# A minibinder for a clostridial immunity protein domain

A single tryptophan stands out on the helical surface we are looking at, with leucines and a tyrosine for company and several lysines nearby. The surface belongs to our target, an Immunity protein 30 domain-containing protein from Clostridia, and the sequence may represent just one domain of it.

Here is the target: MQLESVIVFLKGVMDMEKYFEKMKEYLNMETEIPYEEFETYFKDVIEFLSKDYLNLAQEETIKGRFILTILMSNSEDRAKRFKNMAKKYKKIYDKSHLWAEALTLRLLKMGMTKDQIIQAEQELNDSI

And here is the starting minibinder, 83 residues long: SDLRRLLAFILRLFGGRDEEEEEGEEEVRYLEELFENSPEAFDFLFKFTDKYLDYSDDGDEESEKEMKKIFRDFLKKYARRKR

A model of the two together, with the target as the first chain:
């Protein structure tokens, strides 16, 4: 295995783990983060996926999909609670939805069934 | 199928207020066949849609309208049987 390939693989694992740990931190906070921090996290995740999603392993792809589903549910909830921000949250929802569906297709192509994807998501959710 | 659901979602993004995009089930089936045979075509559409959402989010109506036209022209070109 070439050193560059190992470095790229390890960077992808470490970068996804960073976003997953940050999501766990947010989910365990007593108060919710403001829109600006929510948007920044979302944009950082999308930028990472835009560059690296084709090179992610199955477990990292599952974590990415999980993060996106949480971004979807939270932006949908925030859009209902903050009507003056609803359009901004809807755009976060729509883009998160697009990427979540793309990662679902990748997991299926990797050989997972829909039931296995659901089970993996449940296991991640239980680990929070 | 999950590909079919994603394609229907994408079609709604680009055909929202335009009348006549009512069913689009034939368009979804056509796109599904195209993308099963061409991963490159899917990657292009996916990244095009991602960029469209950026313009929509920024309120850049001119770019948004242009991208909607490009997408519709793409569909018409690939729906034609003539090459």
């Amino acid at each position: 295995m070439q050193l560059e390939s190992v470095i790229v693989f390890l960077k992808g694992v470490m970068d996804m783990e960073k976003y997953f740990e940050k999501m766990k931190e947010y989910l365990n906070m007593e108060t919710e983060i403001p829109y600006e921090e929510f948007e920044t996290y979302f944009k950082d995740v999308i930028e990472f996926l835009s560059k690296d999603y084709l090179n992610l392993a199955q477990e990292e792809t599952i974590k990415g999909r999980f993060i996106l589903t949480i971004l979807m549910s939270n932006s949908e909830d925030r859009a209902k609670r903050f009507k003056n921000m609803a359009k901004k949250y809807k755009k976060i929802y729509d883009k998160s939805h697009l990427w979540a569906e793309a990662l679902t297709l990748r997991l299926l192509k990797m050989g997972m069934t829909k039931d296995q994807i659901i089970q993996a998501e449940q296991e991640l959710n239980d680990s929070i | 199928s999950d590909l079919r659901r994603l394609l229907a979602f994408i079609l709604r993004l680009f055909g929202g207020r335009d009348e006549e995009e009512e069913e689009g089930e034939e368009e979804v089936r056509y796109l599904e066949e195209l993308f099963e045979n061409s991963p490159e075509a899917f990657d292009f559409l996916f990244k095009f849609t991602d960029k469209y959402l950026d313009y929509s989010d920024d309120g850049d109506e001119e770019s948004e309208k242009e991208m909607k036209k490009i997408f519709r022209d793409f569909l018409k070109k690939y729906a034609r049987r003539k090459r």

Every structure here, and every gain, loss or tie, is a computational estimate rather than a measurement. We compare each variant with the best design so far, which we call the reference. Initially that is the starting binder, which the modelling cannot place on the target with confidence.

## The binder's first and third helices

Should we change Asp2 to Leu and Phe9 to Thr, both in the binder's first helix, predicted recognition of the target deteriorates. Neither this variant nor the starting design has a reliable position on the target, so we have no contacts to explain the difference. We keep the original.

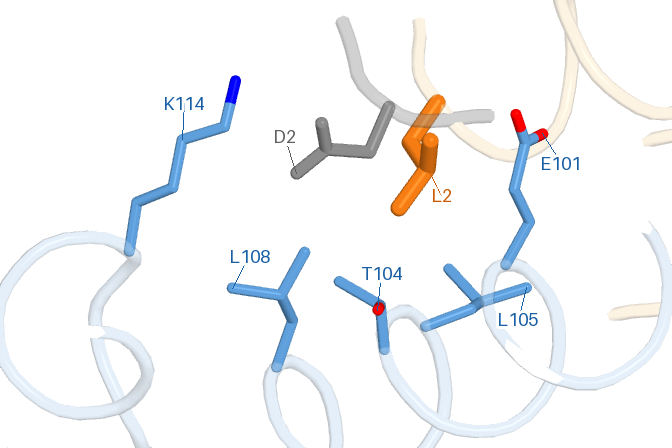
Binder Asp2 to Leu near target Glu101, Thr104, Leu105, Leu108 and Lys114, with the old side chain gray, the new one orange and target residues blue. Each close-up shows one of several predicted models, with close polar atoms joined by dashes; the discussion ignores those that don't recur across predictions.

For the Phe46 to Leu variant, in the third helix, the computed strength of binding grows enormously. We now have a well-defined complex, with the binder's Leu46 nestled against the target's Tyr53, Leu98, Trp99 and Ala102. A plausible reading is that this hydrophobic pocket accommodates a branched aliphatic side chain more easily than a broad, rigid ring. This becomes our reference.

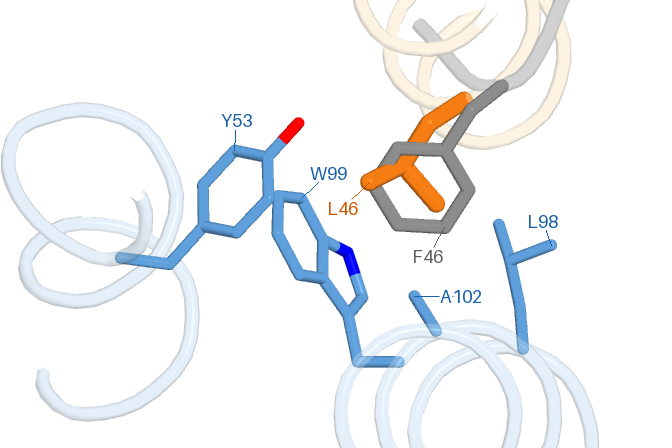
Binder Phe46 to Leu, with target Tyr53, Leu98, Trp99 and Ala102.

Once we introduce Ile10 to Glu and Asp50 to Met, the design is predicted to be a weaker binder. Ile10, in the first helix, rests on the target's Leu98, which the glutamate only grazes. Asp50, in the third, makes a salt bridge to the target's Lys95 and a hydrogen bond to its Trp99. Methionine lies against both and against Leu98, but forms neither bond. Either mismatch could be responsible, and we drop both swaps.

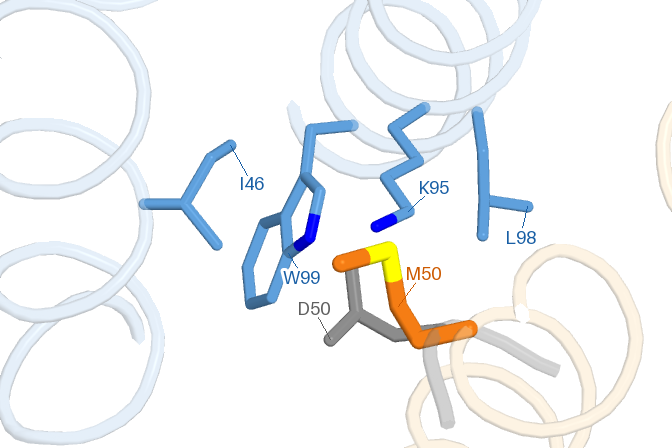
Binder Asp50 to Met, with target Ile46, Lys95, Leu98 and Trp99.

Should we change Phe9 to His and Asp57 to Glu, recognition is expected to improve. Phe9 leans on the target's His97 and Leu98; histidine keeps the His97 contact and trades Leu98 for a hydrogen bond to Glu101. Further along the third helix, Asp57 rests against the target's Lys91, while the longer glutamate also reaches Lys90 for a salt bridge, though it sits near the like charge of Asp94. The binder's Arg5 loses its salt bridge to target Glu101, but on balance the pair pays off, and both swaps enter the reference.

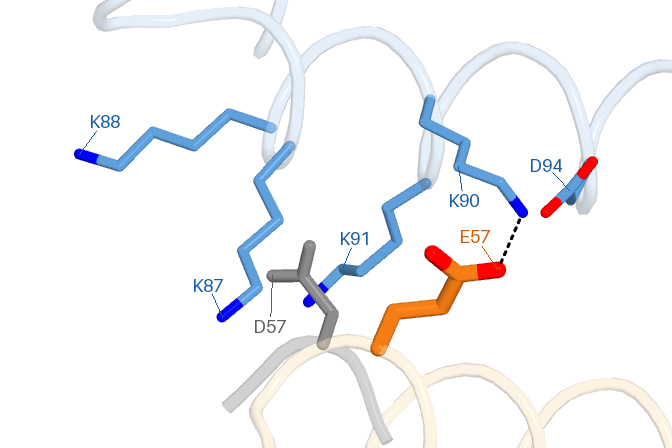
Binder Asp57 to Glu, with target Lys87, Lys90, Lys91 and Asp94.

## The Trp99 pocket and its neighbours

For the Leu46 to Tyr variant, predicted binding strength shrinks drastically. The packing against the target's Tyr53, Leu98, Trp99 and Ala102 gives way to a complex we can no longer trust. Recall that phenylalanine here also leaves the binder without a clear placement, which suggests that the pocket has too little room for these rings. Leucine stays.

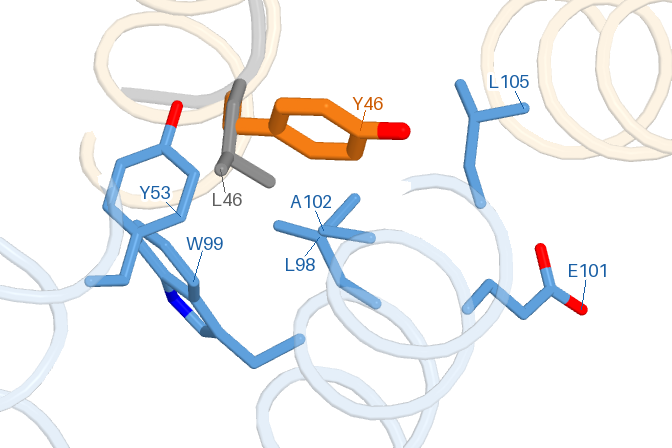
Binder Leu46 to Tyr, with target Tyr53, Leu98, Trp99, Ala102 and Leu105.

Once Leu53 to Glu is introduced in the third helix, we have a much weaker binder in the model. The binder's Leu53 lies against the target's Asp94 and Lys95, and with glutamate there is no dependable docking arrangement. Charged residues have carbon atoms to pack against too. Leucine probably uses that surface, whereas a carboxylate would be partly buried next to another acid. We keep Leu53.

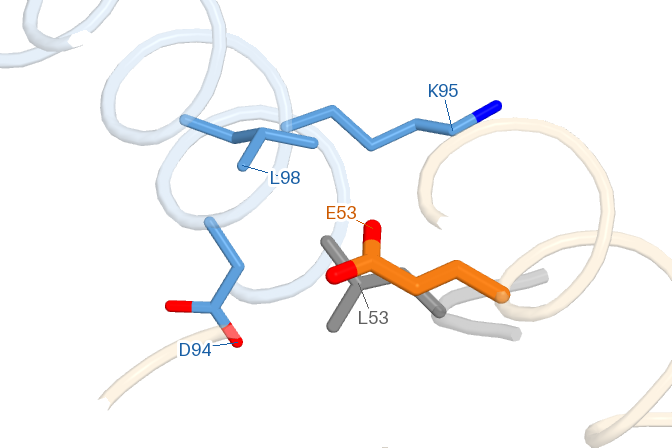
Binder Leu53 to Glu, with target Asp94, Lys95 and Leu98.

Should we instead change Leu53 to Ile, predicted recognition continues essentially unaltered. Isoleucine meets the same target residues, Asp94 and Lys95. It is as large and as nonpolar as leucine, so the exact branching seems to matter little. With nothing gained, the reference stands.

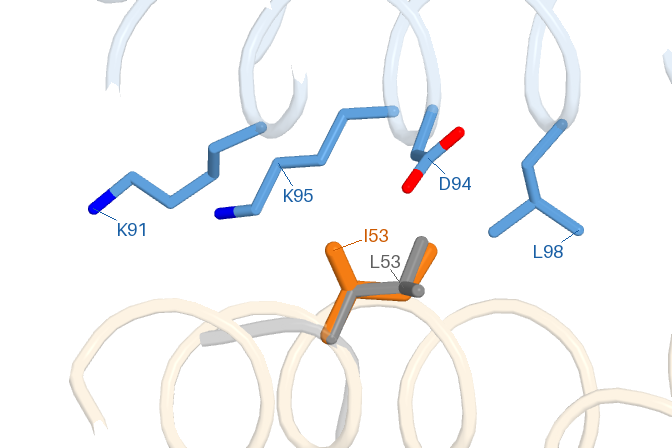
Binder Leu53 to Ile, with target Lys91, Asp94, Lys95 and Leu98.

For the variant with Lys47 to Ser and Thr49 to Leu, both in the third helix, computed binding strength falls steeply. Lys47 lies along the target's Ser50 and hydrogen bonds to its backbone; the short serine holds on to nothing consistently. Position 49 touches the target's Leu98 as either threonine or leucine. Farther off, the binder's Asp2 loses the target's Leu108 and Lys114. The lost reach of lysine is a likely contributor, though we cannot separate the swaps, and we take neither.

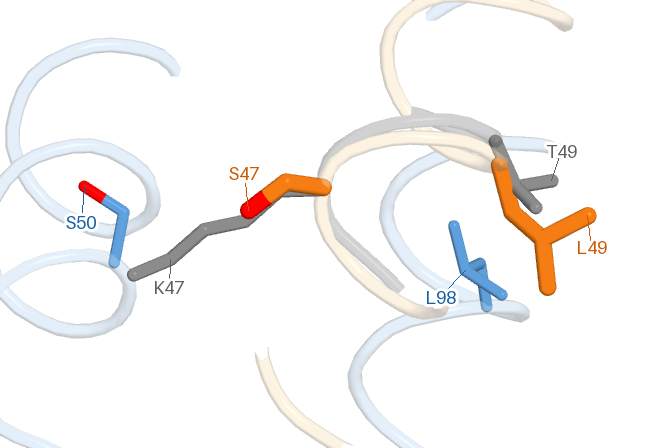
Binder Thr49 to Leu and Lys47 to Ser, with target Ser50 and Leu98.

## The lysine patch and the flanking contacts

Once Asp50 to Tyr and Asp54 to Asn are introduced, the design is expected to bind far more weakly. Tyrosine packs against the target's Ile46 and Lys95, but gives up the aspartate's salt bridge to Lys95 and hydrogen bond to Trp99. Asp54, one turn along, pairs with the target's Lys91 and Lys95, while neutral asparagine manages only a hydrogen bond to Lys95. Taking negative charge away from these lysines is the probable cost. Both aspartates remain.

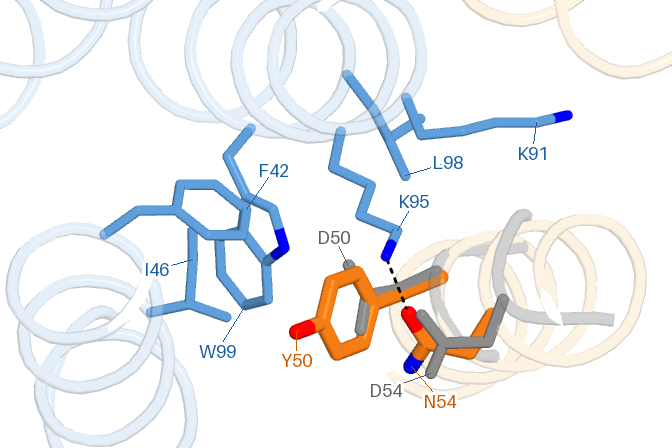
Binder Asp50 to Tyr and Asp54 to Asn, with target Ile46, Lys91, Lys95 and Trp99.

Should we change Leu3 to Phe and Glu57 to Asp, modelled recognition deteriorates. Either residue at position 3, in the first helix, touches the target's Leu105. The shorter acid at 57, however, loses the salt bridge to the target's Lys90 while staying close to its Asp94, so it seems to keep the repulsion and forfeit the attraction. The binder's His9 also lets go of target Glu101. We set this variant aside.

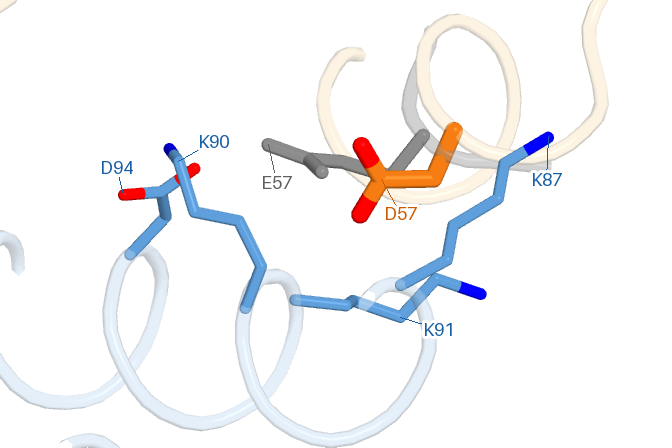
Binder Glu57 to Asp, with target Lys87, Lys90, Lys91 and Asp94.

For the variant with Leu53 to Tyr and Asp54 to Glu, the predicted strength of binding drops sharply. In the reference, these neighbours pack on the target's Asp94 and Lys95 and pair with its Lys91 and Lys95, respectively; now the binder's whole placement is uncertain. Both replacements are larger, so crowding is possible, but we cannot say which is at fault. Neither is kept.

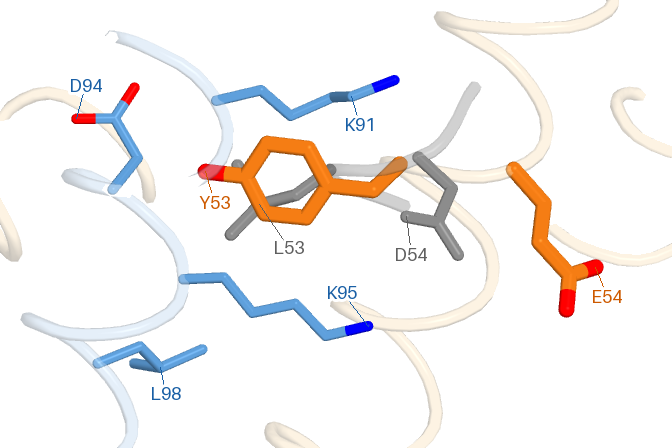
Binder Leu53 to Tyr and Asp54 to Glu, with target Lys91, Asp94, Lys95 and Leu98.

Once Phe42 to Leu and Asp50 to Glu are introduced, the prediction is a weaker binder. The binder's Phe42, early in the third helix, covers the target's Ala102 and Leu105, whereas leucine merely brushes Leu105. Glutamate at 50 retains the hydrogen bond to the target's Trp99 but not the salt bridge to its Lys95, so keeping the charge does not guarantee the geometry. The binder's Leu46 also slips off Trp99. The reference is unchanged.

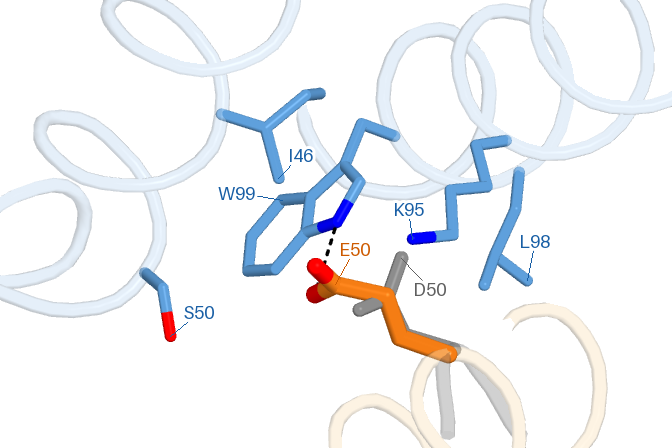
Binder Asp50 to Glu, with target Ile46, Ser50, Lys95, Leu98 and Trp99.

Should we change Ile10 to Ser and Glu36 to Ile, recognition is predicted to deteriorate badly. Position 36, in the second helix, hardly meets the target's Lys109 either way. Serine at 10 loses isoleucine's contact with the target's Leu98, and the binder's Leu6 and His9 shed contacts with target Glu101 and His97. As with the earlier glutamate, a polar residue at 10 may loosen the first helix, although it is never the only swap. We discard the pair.

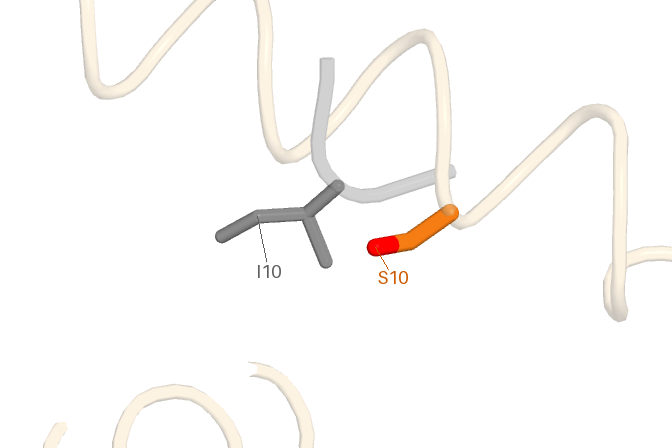
Binder Ile10 to Ser, with the old binder laid onto the new pose and no target residue near enough to draw.

For the variant with Arg5 to Lys and Glu57 to Ile, computed binding strength shrinks. Position 5, in the first helix, stays positive and close to the like charge of the target's Lys114. Isoleucine at 57 packs on the target's Lys87 and Lys91, and its backbone hydrogen bonds to Lys87, but it cannot form the salt bridge to Lys90. That pairing appears to be worth more than the new contacts, and we keep Arg5 and Glu57.

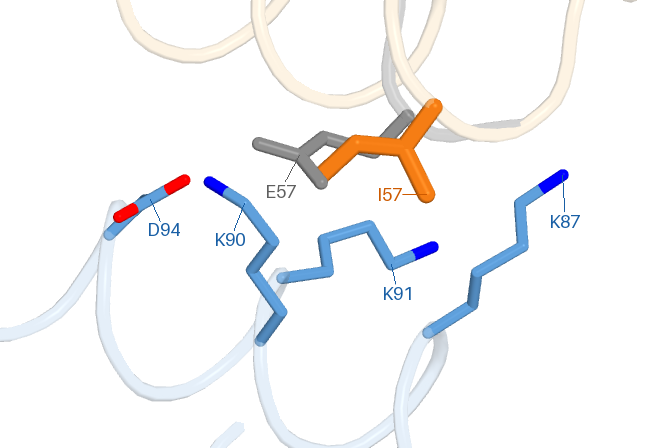
Binder Glu57 to Ile, with target Lys87, Lys90, Lys91 and Asp94.

## Around the rim of the site

Once Asp43 to Tyr and Leu53 to Asp are introduced, we expect a far weaker binder. The binder's Asp43, in the third helix, hydrogen bonds to the target's Tyr53, and the binder's Leu53 packs on target Asp94 and Lys95. With both replaced, no convincing complex emerges. Since glutamate at 53 does this alone, the new acid may be explanation enough, and we learn little about position 43. We adopt neither swap.

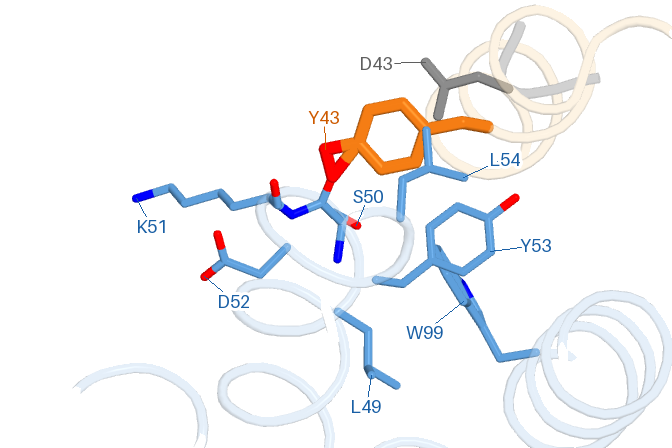
Binder Asp43 to Tyr, with target Ser50, Lys51, Asp52, Tyr53, Leu54 and Trp99.

Should we change Asp2 to Gln and Phe14 to Tyr, both in the first helix, predicted recognition improves. Asp2 touches the target's Leu108 and forms a salt bridge with its Lys114. Glutamine gives up that bridge, but lies across target Thr104, Leu105 and Leu108 and hydrogen bonds to the backbone of Glu101, while the binder's His9 loses Glu101. A longer, neutral side chain plausibly suits this leucine-rich edge. Position 14 makes no lasting target contact either way, yet we cannot exclude an indirect effect. Both swaps join the reference.

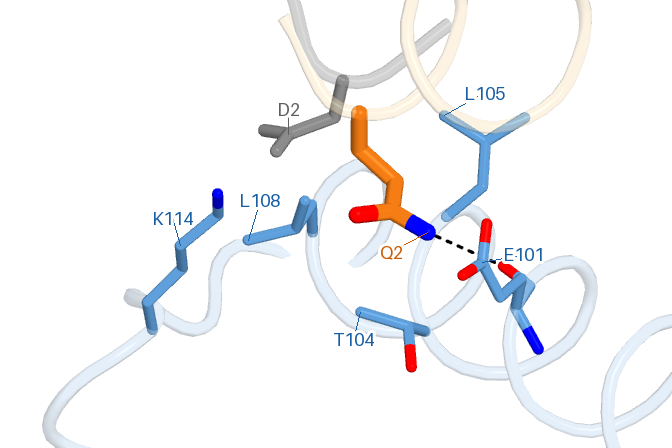
Binder Asp2 to Gln, with target Glu101, Thr104, Leu105, Leu108 and Lys114.

For the variant with Asp50 to Leu and Glu57 to Asp, modelled binding strength falls a long way. Like methionine, leucine at 50 packs on the target's Lys95, Leu98 and Trp99 without aspartate's polar bonds. Aspartate at 57 loses the salt bridge to target Lys90 and a hydrogen bond to the backbone of Lys91, and the binder's Asp54 loses its pairing with Lys91 too. The network of charges seems to unravel, and we leave both swaps out.

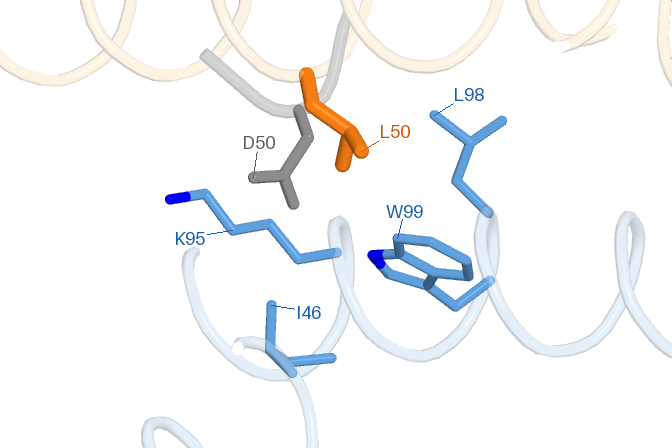
Binder Asp50 to Leu, with target Ile46, Lys95, Leu98 and Trp99.

## The interface as a whole

Our best design carries Asp2 to Gln, Phe9 to His, Phe14 to Tyr, Phe46 to Leu and Asp57 to Glu. It has a confidently modelled interface and is predicted to bind far better than the start.

Here is its sequence: SQLRRLLAHILRLYGGRDEEEEEGEEEVRYLEELFENSPEAFDFLLKFTDKYLDYSEDGDEESEKEMKKIFRDFLKKYARRKR

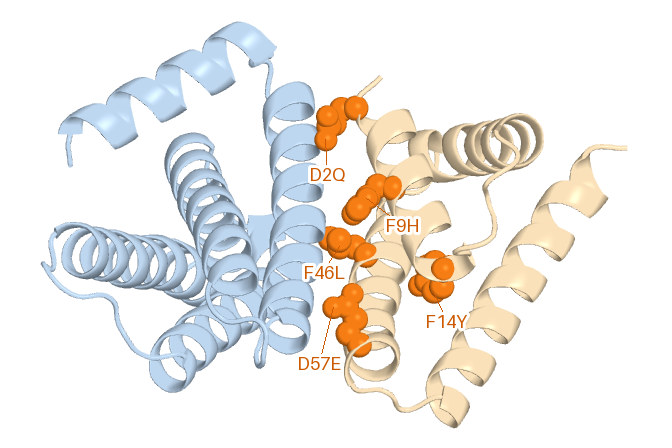
The final complex, with the target pale blue, the binder pale orange and side chains that differ from the start as orange spheres.

So what does this target want? Above all, the predictions favor leucine at binder position 46, in the pocket of target Tyr53, Leu98, Trp99 and Ala102, and leucine or isoleucine at 53, against target Asp94 and Lys95. Single swaps support these choices, and warn against phenylalanine or tyrosine at 46 and glutamate at 53.

The rest we infer from paired swaps and contacts. The predictions favor acids of the right length facing the target's lysines: Asp50 for Lys95 and the neighbouring Trp99, Asp54 for Lys91 and Lys95, and the longer Glu57 for Lys90, with Asp58 also pairing with Lys91. Around the pocket, they favor hydrophobic Ile10 on target Leu98 and Phe42 on target Leu105, with Lys47 reaching target Ser50 and Asp43 bonding to target Tyr53. At the edge, neutral Gln2 and His9 suit the target's stretch from His97 to Leu108. What they advise against is putting polar side chains on the leucine surface, or trading the binder's salt bridges to Lys90, Lys91 and Lys95 for extra hydrophobic bulk.